The target is cytochrome c oxidase subunit III from Arcobacter.

Target sequence: MINNSFITDYEYGAMLYENPRGIGCNKCHDRGDKSVIIAKYKNKKNETKTLNSPAINNVPFEKFVDVLTTKRGSSNIMPSYFLTNDEIKSIYFYLKNLKK

Starting antibody Fv, numbered sequentially along each chain: VH: EVQLQESGPSLVKPSQTLSLTCSVTGDSITRMVWSWIRKFPGNKLEYMGYIGRDGDAEYHPSLKSRISITRDTSKNQHYLQLSSVTTEDTATYYCANGVLVYWGEGTLVTVSA VL: DIVLTQSPATLSVTPGDSVSLSCRASQSIGVELHWYQQKSHESPRLLIKYADLLSSGIPSRFSGSGSGTDFTLSINSVETEDFGMYFCQQDYTDNYTFGGGTKLEIK

Predicted structure:
Amino acid sequence: MINNSFITDYEYGAMLYENPRGIGCNKCHDRGDKSVIIAKYKNKKNETKTLNSPAINNVPFEKFVDVLTTKRGSSNIMPSYFLTNDEIKSIYFYLKNLKK
Amino acid sequence: EVQLQESGPSLVKPSQTLSLTCSVTGDSITRMVWSWIRKFPGNKLEYMGYIGRDGDAEYHPSLKSRISITRDTSKNQHYLQLSSVTTEDTATYYCANGVLVYWGEGTLVTVSA
Amino acid sequence: DIVLTQSPATLSVTPGDSVSLSCRASQSIGVELHWYQQKSHESPRLLIKYADLLSSGIPSRFSGSGSGTDFTLSINSVETEDFGMYFCQQDYTDNYTFGGGTKLEIK
Repeated sequence: MINNSFITDYEYGAMLYENPRGIGCNKCHDRGDKSVIIAKYKNKKNETKTLNSPAINNVPFEKFVDVLTTKRGSSNIMPSYFLTNDEIKSIYFYLKNLKK
Repeated sequence: EVQLQESGPSLVKPSQTLSLTCSVTGDSITRMVWSWIRKFPGNKLEYMGYIGRDGDAEYHPSLKSRISITRDTSKNQHYLQLSSVTTEDTATYYCANGVLVYWGEGTLVTVSA
Repeated sequence: DIVLTQSPATLSVTPGDSVSLSCRASQSIGVELHWYQQKSHESPRLLIKYADLLSSGIPSRFSGSGSGTDFTLSINSVETEDFGMYFCQQDYTDNYTFGGGTKLEIK
């Protein structure tokens, strides 16, 4: 019955990872610790190719912030997010505990 | 709620191997990174190393030749071994998670003849 | 290793005073600097993440600031439960290091 009780920093980061007010990071990055096949397609030569998400658990903090604050067009696989600096820190904190 | 508890002998003789256990309750140890930290007399903290989710360990370079961090996932425990100890290894030893939020209570290990 | 130098080593104050604790890094670490409190006979407790982000459950009288090499932990109106050791810690590299600590004690 204490649903609005404080949650741990880890739990908060985990929540944001899955629900960043947009497509959850986990939908494409899974747990973030390995490359994941997210789509298959055929090129102009009718050859099957894969679209892979990268591992994100060893990304330097500055790069992580840059990726999440970069605006992208609607045709990009990686969507644009409207996360605060504190929210980005919280997600990164969570991912750092999943390193390796 | 994740909880950690260190256990092991409180007294170790010089040249022997210090062996400690961290028992984790509240989550599986395969879901996080787990670390060992020690606090020397005089309040100096030293990060010793970690064991990753894949079971591979990484160590502080100054300890690399004599430290081992391992785990037993069936017991939900991870372990610290430090060989060839001297009195300079007298410290309070803590286990923690990888981002140092969950800490054990700490256990004092004295290295003395 | 990245050396974190904390000052002062000891800070003697009366409850109600406001204080600032310094942590200086031997190289730029961006904002990857965290602050811990450790009271007698207790484990370290995370206060501040990433220079200025207050950890869950920490009173708002604690705040952090800084980036690069110079960082500050501030306590507005010290309370009796705040006395103890304060450490900064960096995780900019995998070889995490701690500062030497500042002891906050009653005058």

Every structure and binding effect here is computed rather than measured.

The first variant makes heavy-chain E58F in the starting design, which serves as the template until bettered. E58, in CDR-H2, has no lasting target contact. If we introduce this substitution, the prediction is steady binding. F58 finds no partner either, which probably explains the indifference.

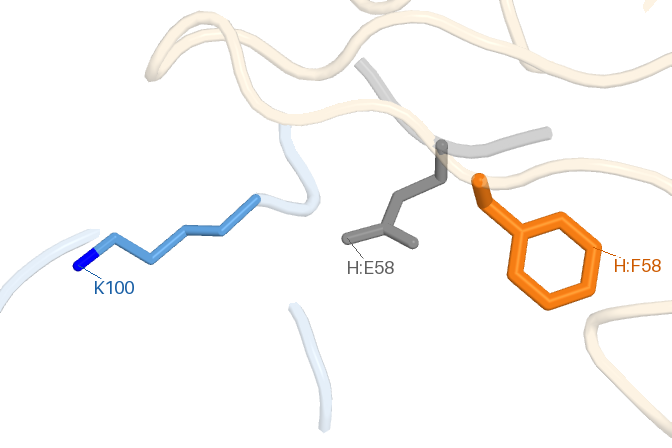
Heavy-chain E58F with target K100, showing the old side chain in gray, the new in orange and the target in blue. The close-ups each come from a single predicted structure, whose polar contacts are dashed; some don't hold up in repeat predictions, and the text doesn't count them.

Next, heavy-chain D54Y joins light-chain K49Y and S55N. D54 rests against target K100, framework K49 salt-bridges target D9 and touches F93, and S55 hydrogen-bonds to D9. If this set is tested, it should come out far behind the template. No reliable pose emerges. Disturbing two partners of D9 may be responsible.

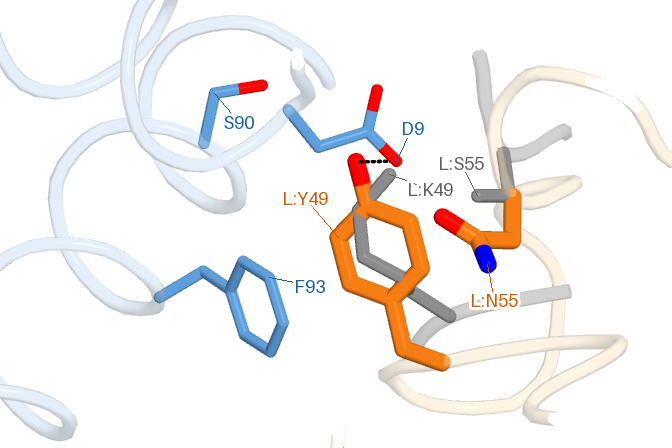
Light-chain K49Y and S55N with target D9, S90 and F93.

Heavy-chain V99A comes with light-chain D94N and Y96R. V99, in CDR-H3, sits against target F93, K96 and N97. In CDR-L3, D94 salt-bridges target K99 and Y96 grazes target K96. This variant is a drop, predicted to bind far worse. Its placement is uncertain, but removing an acid and adding an arginine beside two target lysines could be unfavorable.

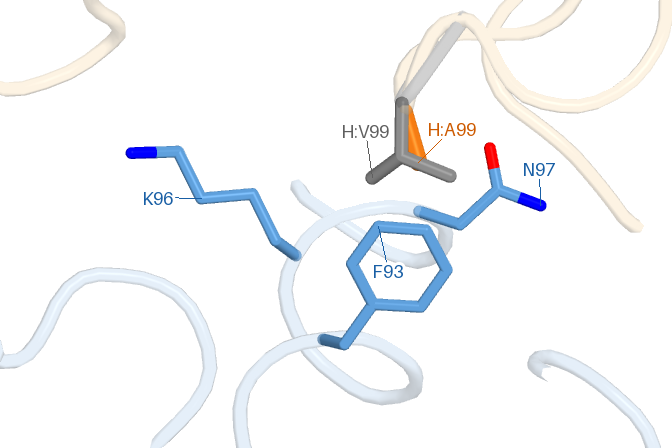
Heavy-chain V99A, overlaid on the template's pose, with target F93, K96 and N97.

Heavy-chain V33D alters a CDR-H1 valine that contacts target N97 and K99 and shares a backbone hydrogen bond with N97. The variant is expected to bind much less avidly than the template. The model cannot settle on a pose, perhaps because a carboxylate is costly to bury so near the target's backbone.

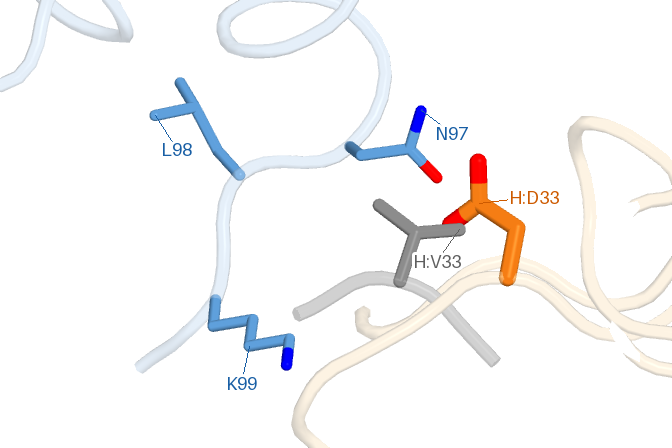
Heavy-chain V33D with target N97, L98 and K99.

Heavy-chain V99A, again trimming the valine against target F93, K96 and N97, is now paired with light-chain Y92E, at a position without stable target contact. Here is the call: predicted binding is down. With no dependable pose, neither substitution can be singled out.

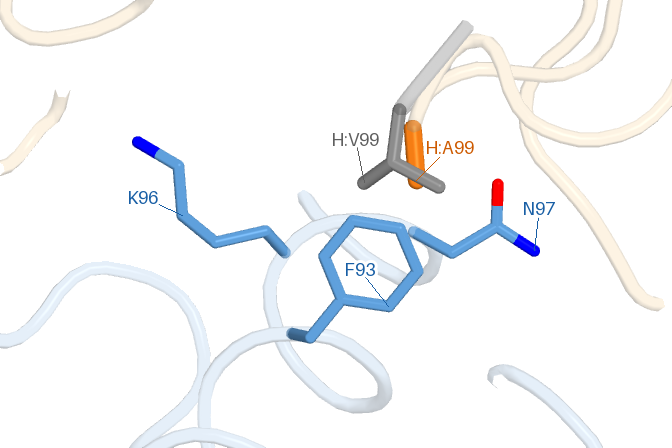
Heavy-chain V99A with target F93, K96 and N97.

Heavy-chain Y50P is combined with light-chain Y50R and S56N. The heavy-chain tyrosine only brushes target K100, while the light-chain one, in CDR-L2, lies against target F61, K89, Y92 and F93 and hydrogen-bonds to K89 through its backbone. S56 engages target I7, T8 and D9. Against the target, these make for a far worse predicted binder. The pose is unresolved. Arginine may suit the aromatic patch poorly, and proline could distort CDR-H2.

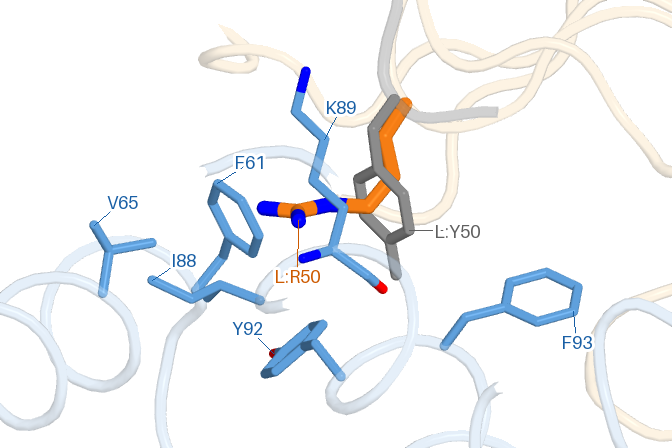
Light-chain Y50R, overlaid on the template's pose, with target F61, K89, Y92 and F93.

Light-chain D94L replaces the aspartate that salt-bridges target K99. If we introduce it, we expect looser binding. Leucine hardly reaches K99, and the bridge from light-chain D91 to target K96 also disappears. This lysine-rich stretch seems to need acidic partners.

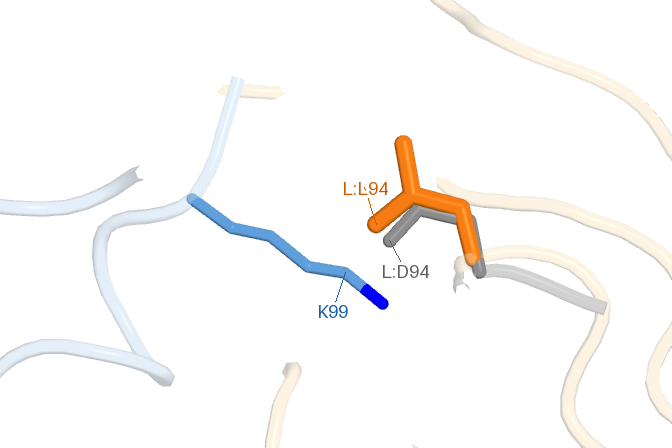
Light-chain D94L with target K99.

Heavy-chain D54Y now appears alone, changing the CDR-H2 aspartate against target K100. If tested, it should come out level with the template. Y54 hydrogen-bonds to target D33, apparently trading one contact for another of similar worth. This points to the light-chain substitutions as the trouble in the earlier D54Y combination.

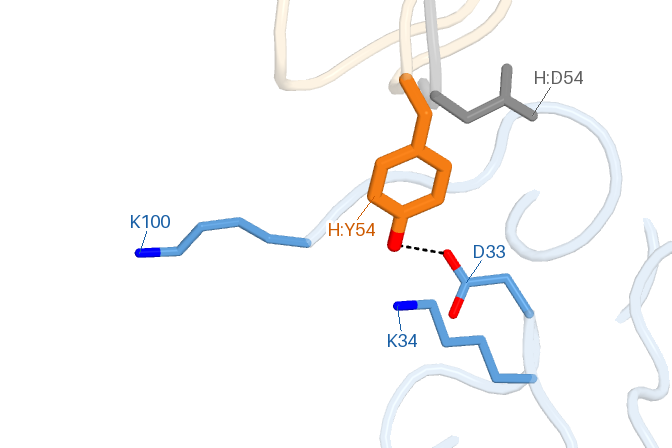
Heavy-chain D54Y with target D33, K34 and K100.

Heavy-chain V101Y accompanies light-chain Y50V and S55N. V101, in CDR-H3, touches target F93, Y50 covers the aromatic patch around it, and S55 bonds to target D9. This variant is a drop, expected to bind worse. No trustworthy pose is found. Valine may be too small to replace the Y50 ring, though the other substitutions could contribute.

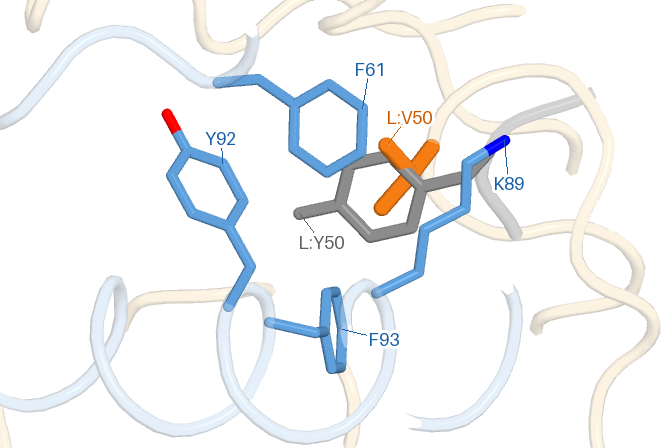
Light-chain Y50V with target F61, K89, Y92 and F93.

Heavy-chain V99S and light-chain S55A alter the valine against target F93, K96 and N97 and the serine bonded to target D9. The variant is predicted to bind far less avidly than the template. Its pose is indeterminate. Alanine lacks the hydroxyl for D9, and serine may be too polar beside F93.

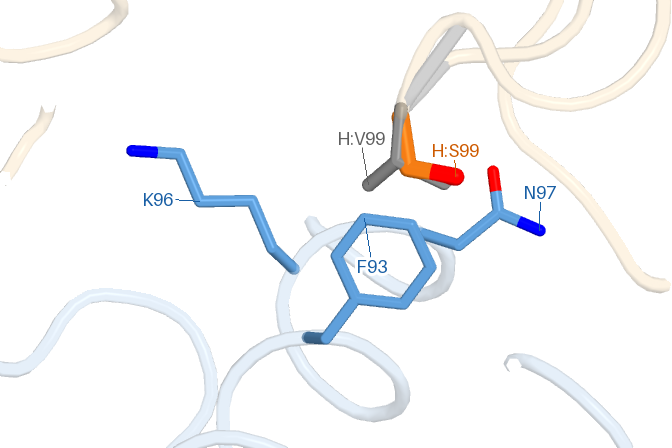
Heavy-chain V99S, overlaid on the template's pose, with target F93, K96 and N97.

Heavy-chain R31E and V99L change a CDR-H1 arginine that skims target Y10 and L98 and the valine against target F93, K96 and N97. The computed call is that binding is down. E31 gains a salt bridge to target R31 and L99 keeps the valine's partners, but heavy-chain M32 loses touch with target N97, and V33 loses its backbone bond to it. The larger leucine may push that region away, although it is not tested alone.

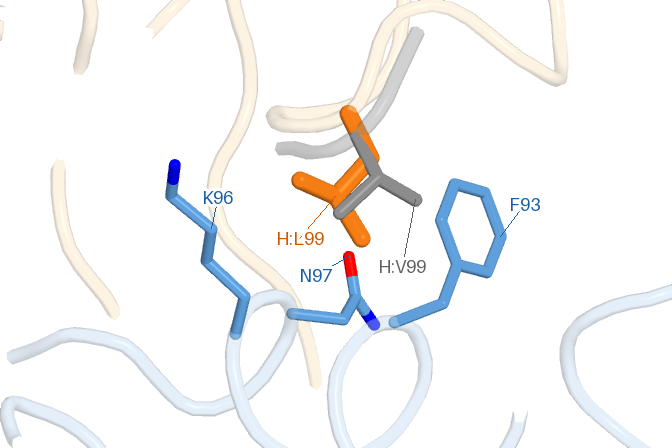
Heavy-chain V99L with target F93, K96 and N97.

Heavy-chain V101E replaces the valine whose one partner is target F93. Against the target, it makes for a better predicted binder and becomes the template. E101 keeps the F93 contact, reaches target T8 and D9, and hydrogen-bonds to the backbone of D9 and Y10. Those bonds appear to outweigh the nearby negative charge of D9. Heavy-chain R53 loses its bond to the target L98 backbone, which therefore seems dispensable.

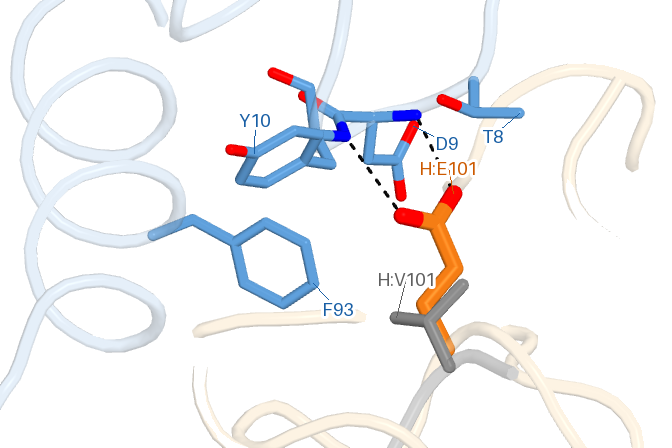
Heavy-chain V101E with target T8, D9, Y10 and F93.

Heavy-chain V33T and V99A change two valines that both touch target N97, with V33 also meeting target K99 and V99 meeting F93 and K96. If we introduce both, the model predicts tighter binding, and the pair is carried forward. T33 keeps the backbone bond to N97, adds another hydrogen bond to that residue's backbone and contacts target L98. A99 still touches F93, and its backbone and heavy-chain N97 both now bond to target N97.

Threonine offers valine's shape and a hydroxyl without aspartate's charge, while alanine may allow a closer approach. The credit cannot be divided, and the earlier V99A losses may reflect its companions or the different template.

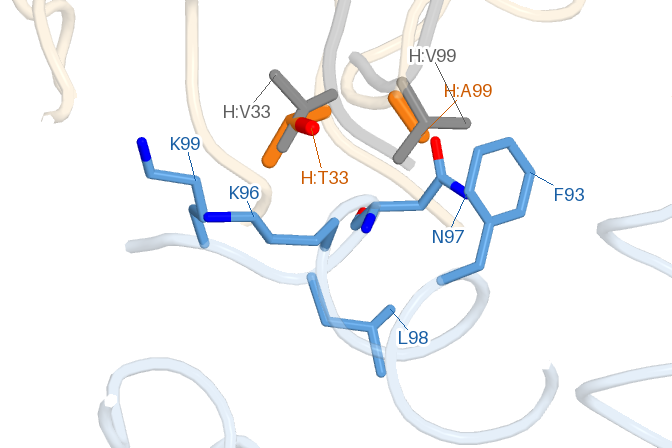
Heavy-chain V33T and V99A with target F93, K96, N97, L98 and K99.

Heavy-chain E101Q is paired with light-chain Y96L. E101 bonds to the backbone of target D9 and Y10, and Y96 lightly touches target K96 and K99. If tested, the pair should come out behind the template. Q101 hydrogen-bonds to D9 but gives up both bonds to the target backbone, L96 makes no lasting contact, and light-chain D91 loses its backbone bond to target K96. Either substitution could explain the decline.

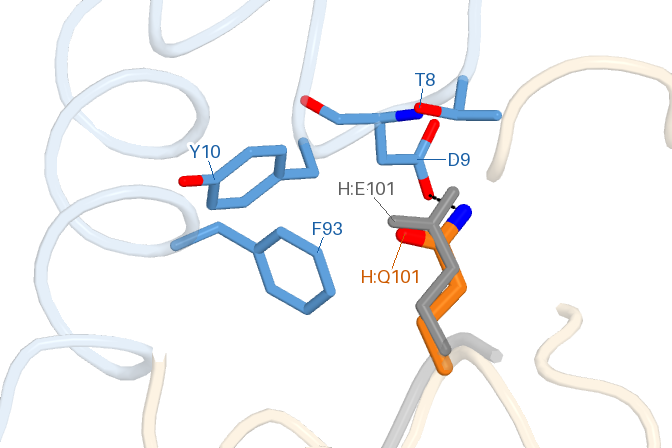
Heavy-chain E101Q with target T8, D9, Y10 and F93.

Heavy-chain R31Y and Y102D come with light-chain Y50D. In this template, the backbone of heavy-chain R31 bonds to target R31, Y102 touches and hydrogen-bonds to target T8, and Y50 covers the aromatic patch. This variant is a drop, modelled as binding far worse. It has no convincing pose, plausibly because two contacting rings become small acids.

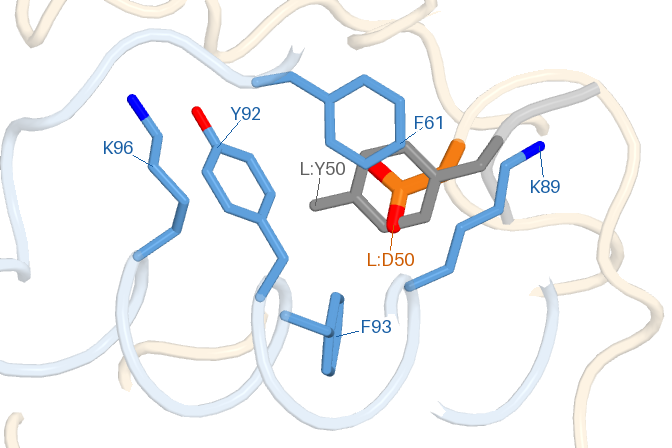
Light-chain Y50D with target F61, K89, Y92, F93 and K96.

Heavy-chain G52Y, D54E and Y102W are made together. In CDR-H2, G52 scarcely meets target K99 and K100, and D54 just reaches K100. In CDR-H3, Y102 bonds to target T8. The variant is predicted to bind more avidly than the template, and replaces it.

Y52 hydrogen-bonds to target D33 and lies against L98, K99 and K100, E54 salt-bridges target K34, and W102 gives up the hydrogen bond but spans target T8 and Y10. Heavy-chain Y50 and D56 now engage target K100, and T33 shifts its side-chain bond to the target K99 backbone. Larger side chains seem to fill unused space, though their individual shares are unknown.

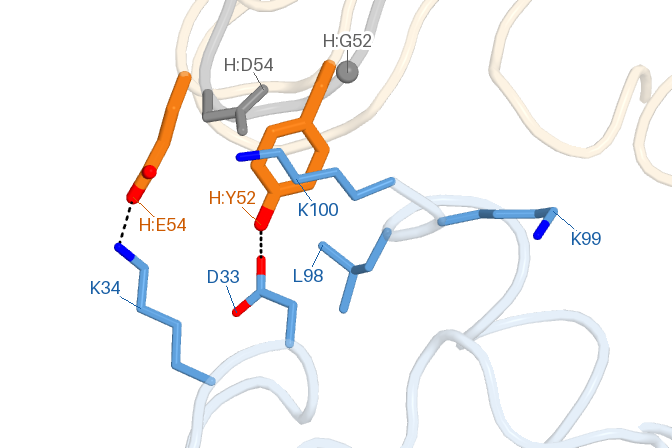
Heavy-chain G52Y and D54E with target D33, K34, L98, K99 and K100.

This is the best design overall, with a confidently modelled interface and far better predicted binding than the start. It carries heavy-chain V33T, G52Y, D54E, V99A, V101E and Y102W, with the light chain unchanged.

Final sequence: VH: EVQLQESGPSLVKPSQTLSLTCSVTGDSITRMTWSWIRKFPGNKLEYMGYIYREGDAEYHPSLKSRISITRDTSKNQHYLQLSSVTTEDTATYYCANGALEWWGEGTLVTVSA VL: DIVLTQSPATLSVTPGDSVSLSCRASQSIGVELHWYQQKSHESPRLLIKYADLLSSGIPSRFSGSGSGTDFTLSINSVETEDFGMYFCQQDYTDNYTFGGGTKLEIK

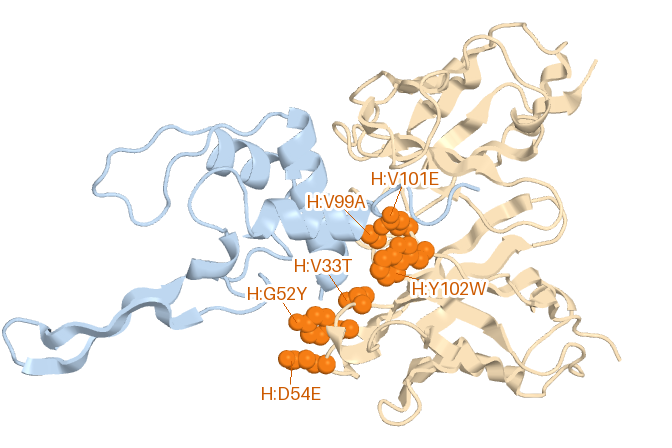
The final complex, with the target in pale blue, the binder in pale orange and side chains that differ from the start as orange spheres.

The predictions favor a close fit around target F93 and N97, with a small nonpolar residue at heavy-chain 99 and an uncharged, branched one at heavy-chain 33. They favor keeping light-chain Y50 on target F61, Y92 and F93, although it was only ever replaced in combinations. At target T8 to Y10, the preferred partners are glutamate at heavy-chain 101 and an aromatic at 102, with light-chain K49, S55 and S56 holding D9.

The target's lysines are best met by acids: light-chain D91 and D94 for K96 and K99, and heavy-chain E54 and D56 for K34 and K100, beside a tyrosine at heavy-chain 52. The predictions argue against aspartate at heavy-chain 33 and leucine at light-chain 94 and, less directly, against enlarging heavy-chain 99 or disturbing the light-chain partners of target D9.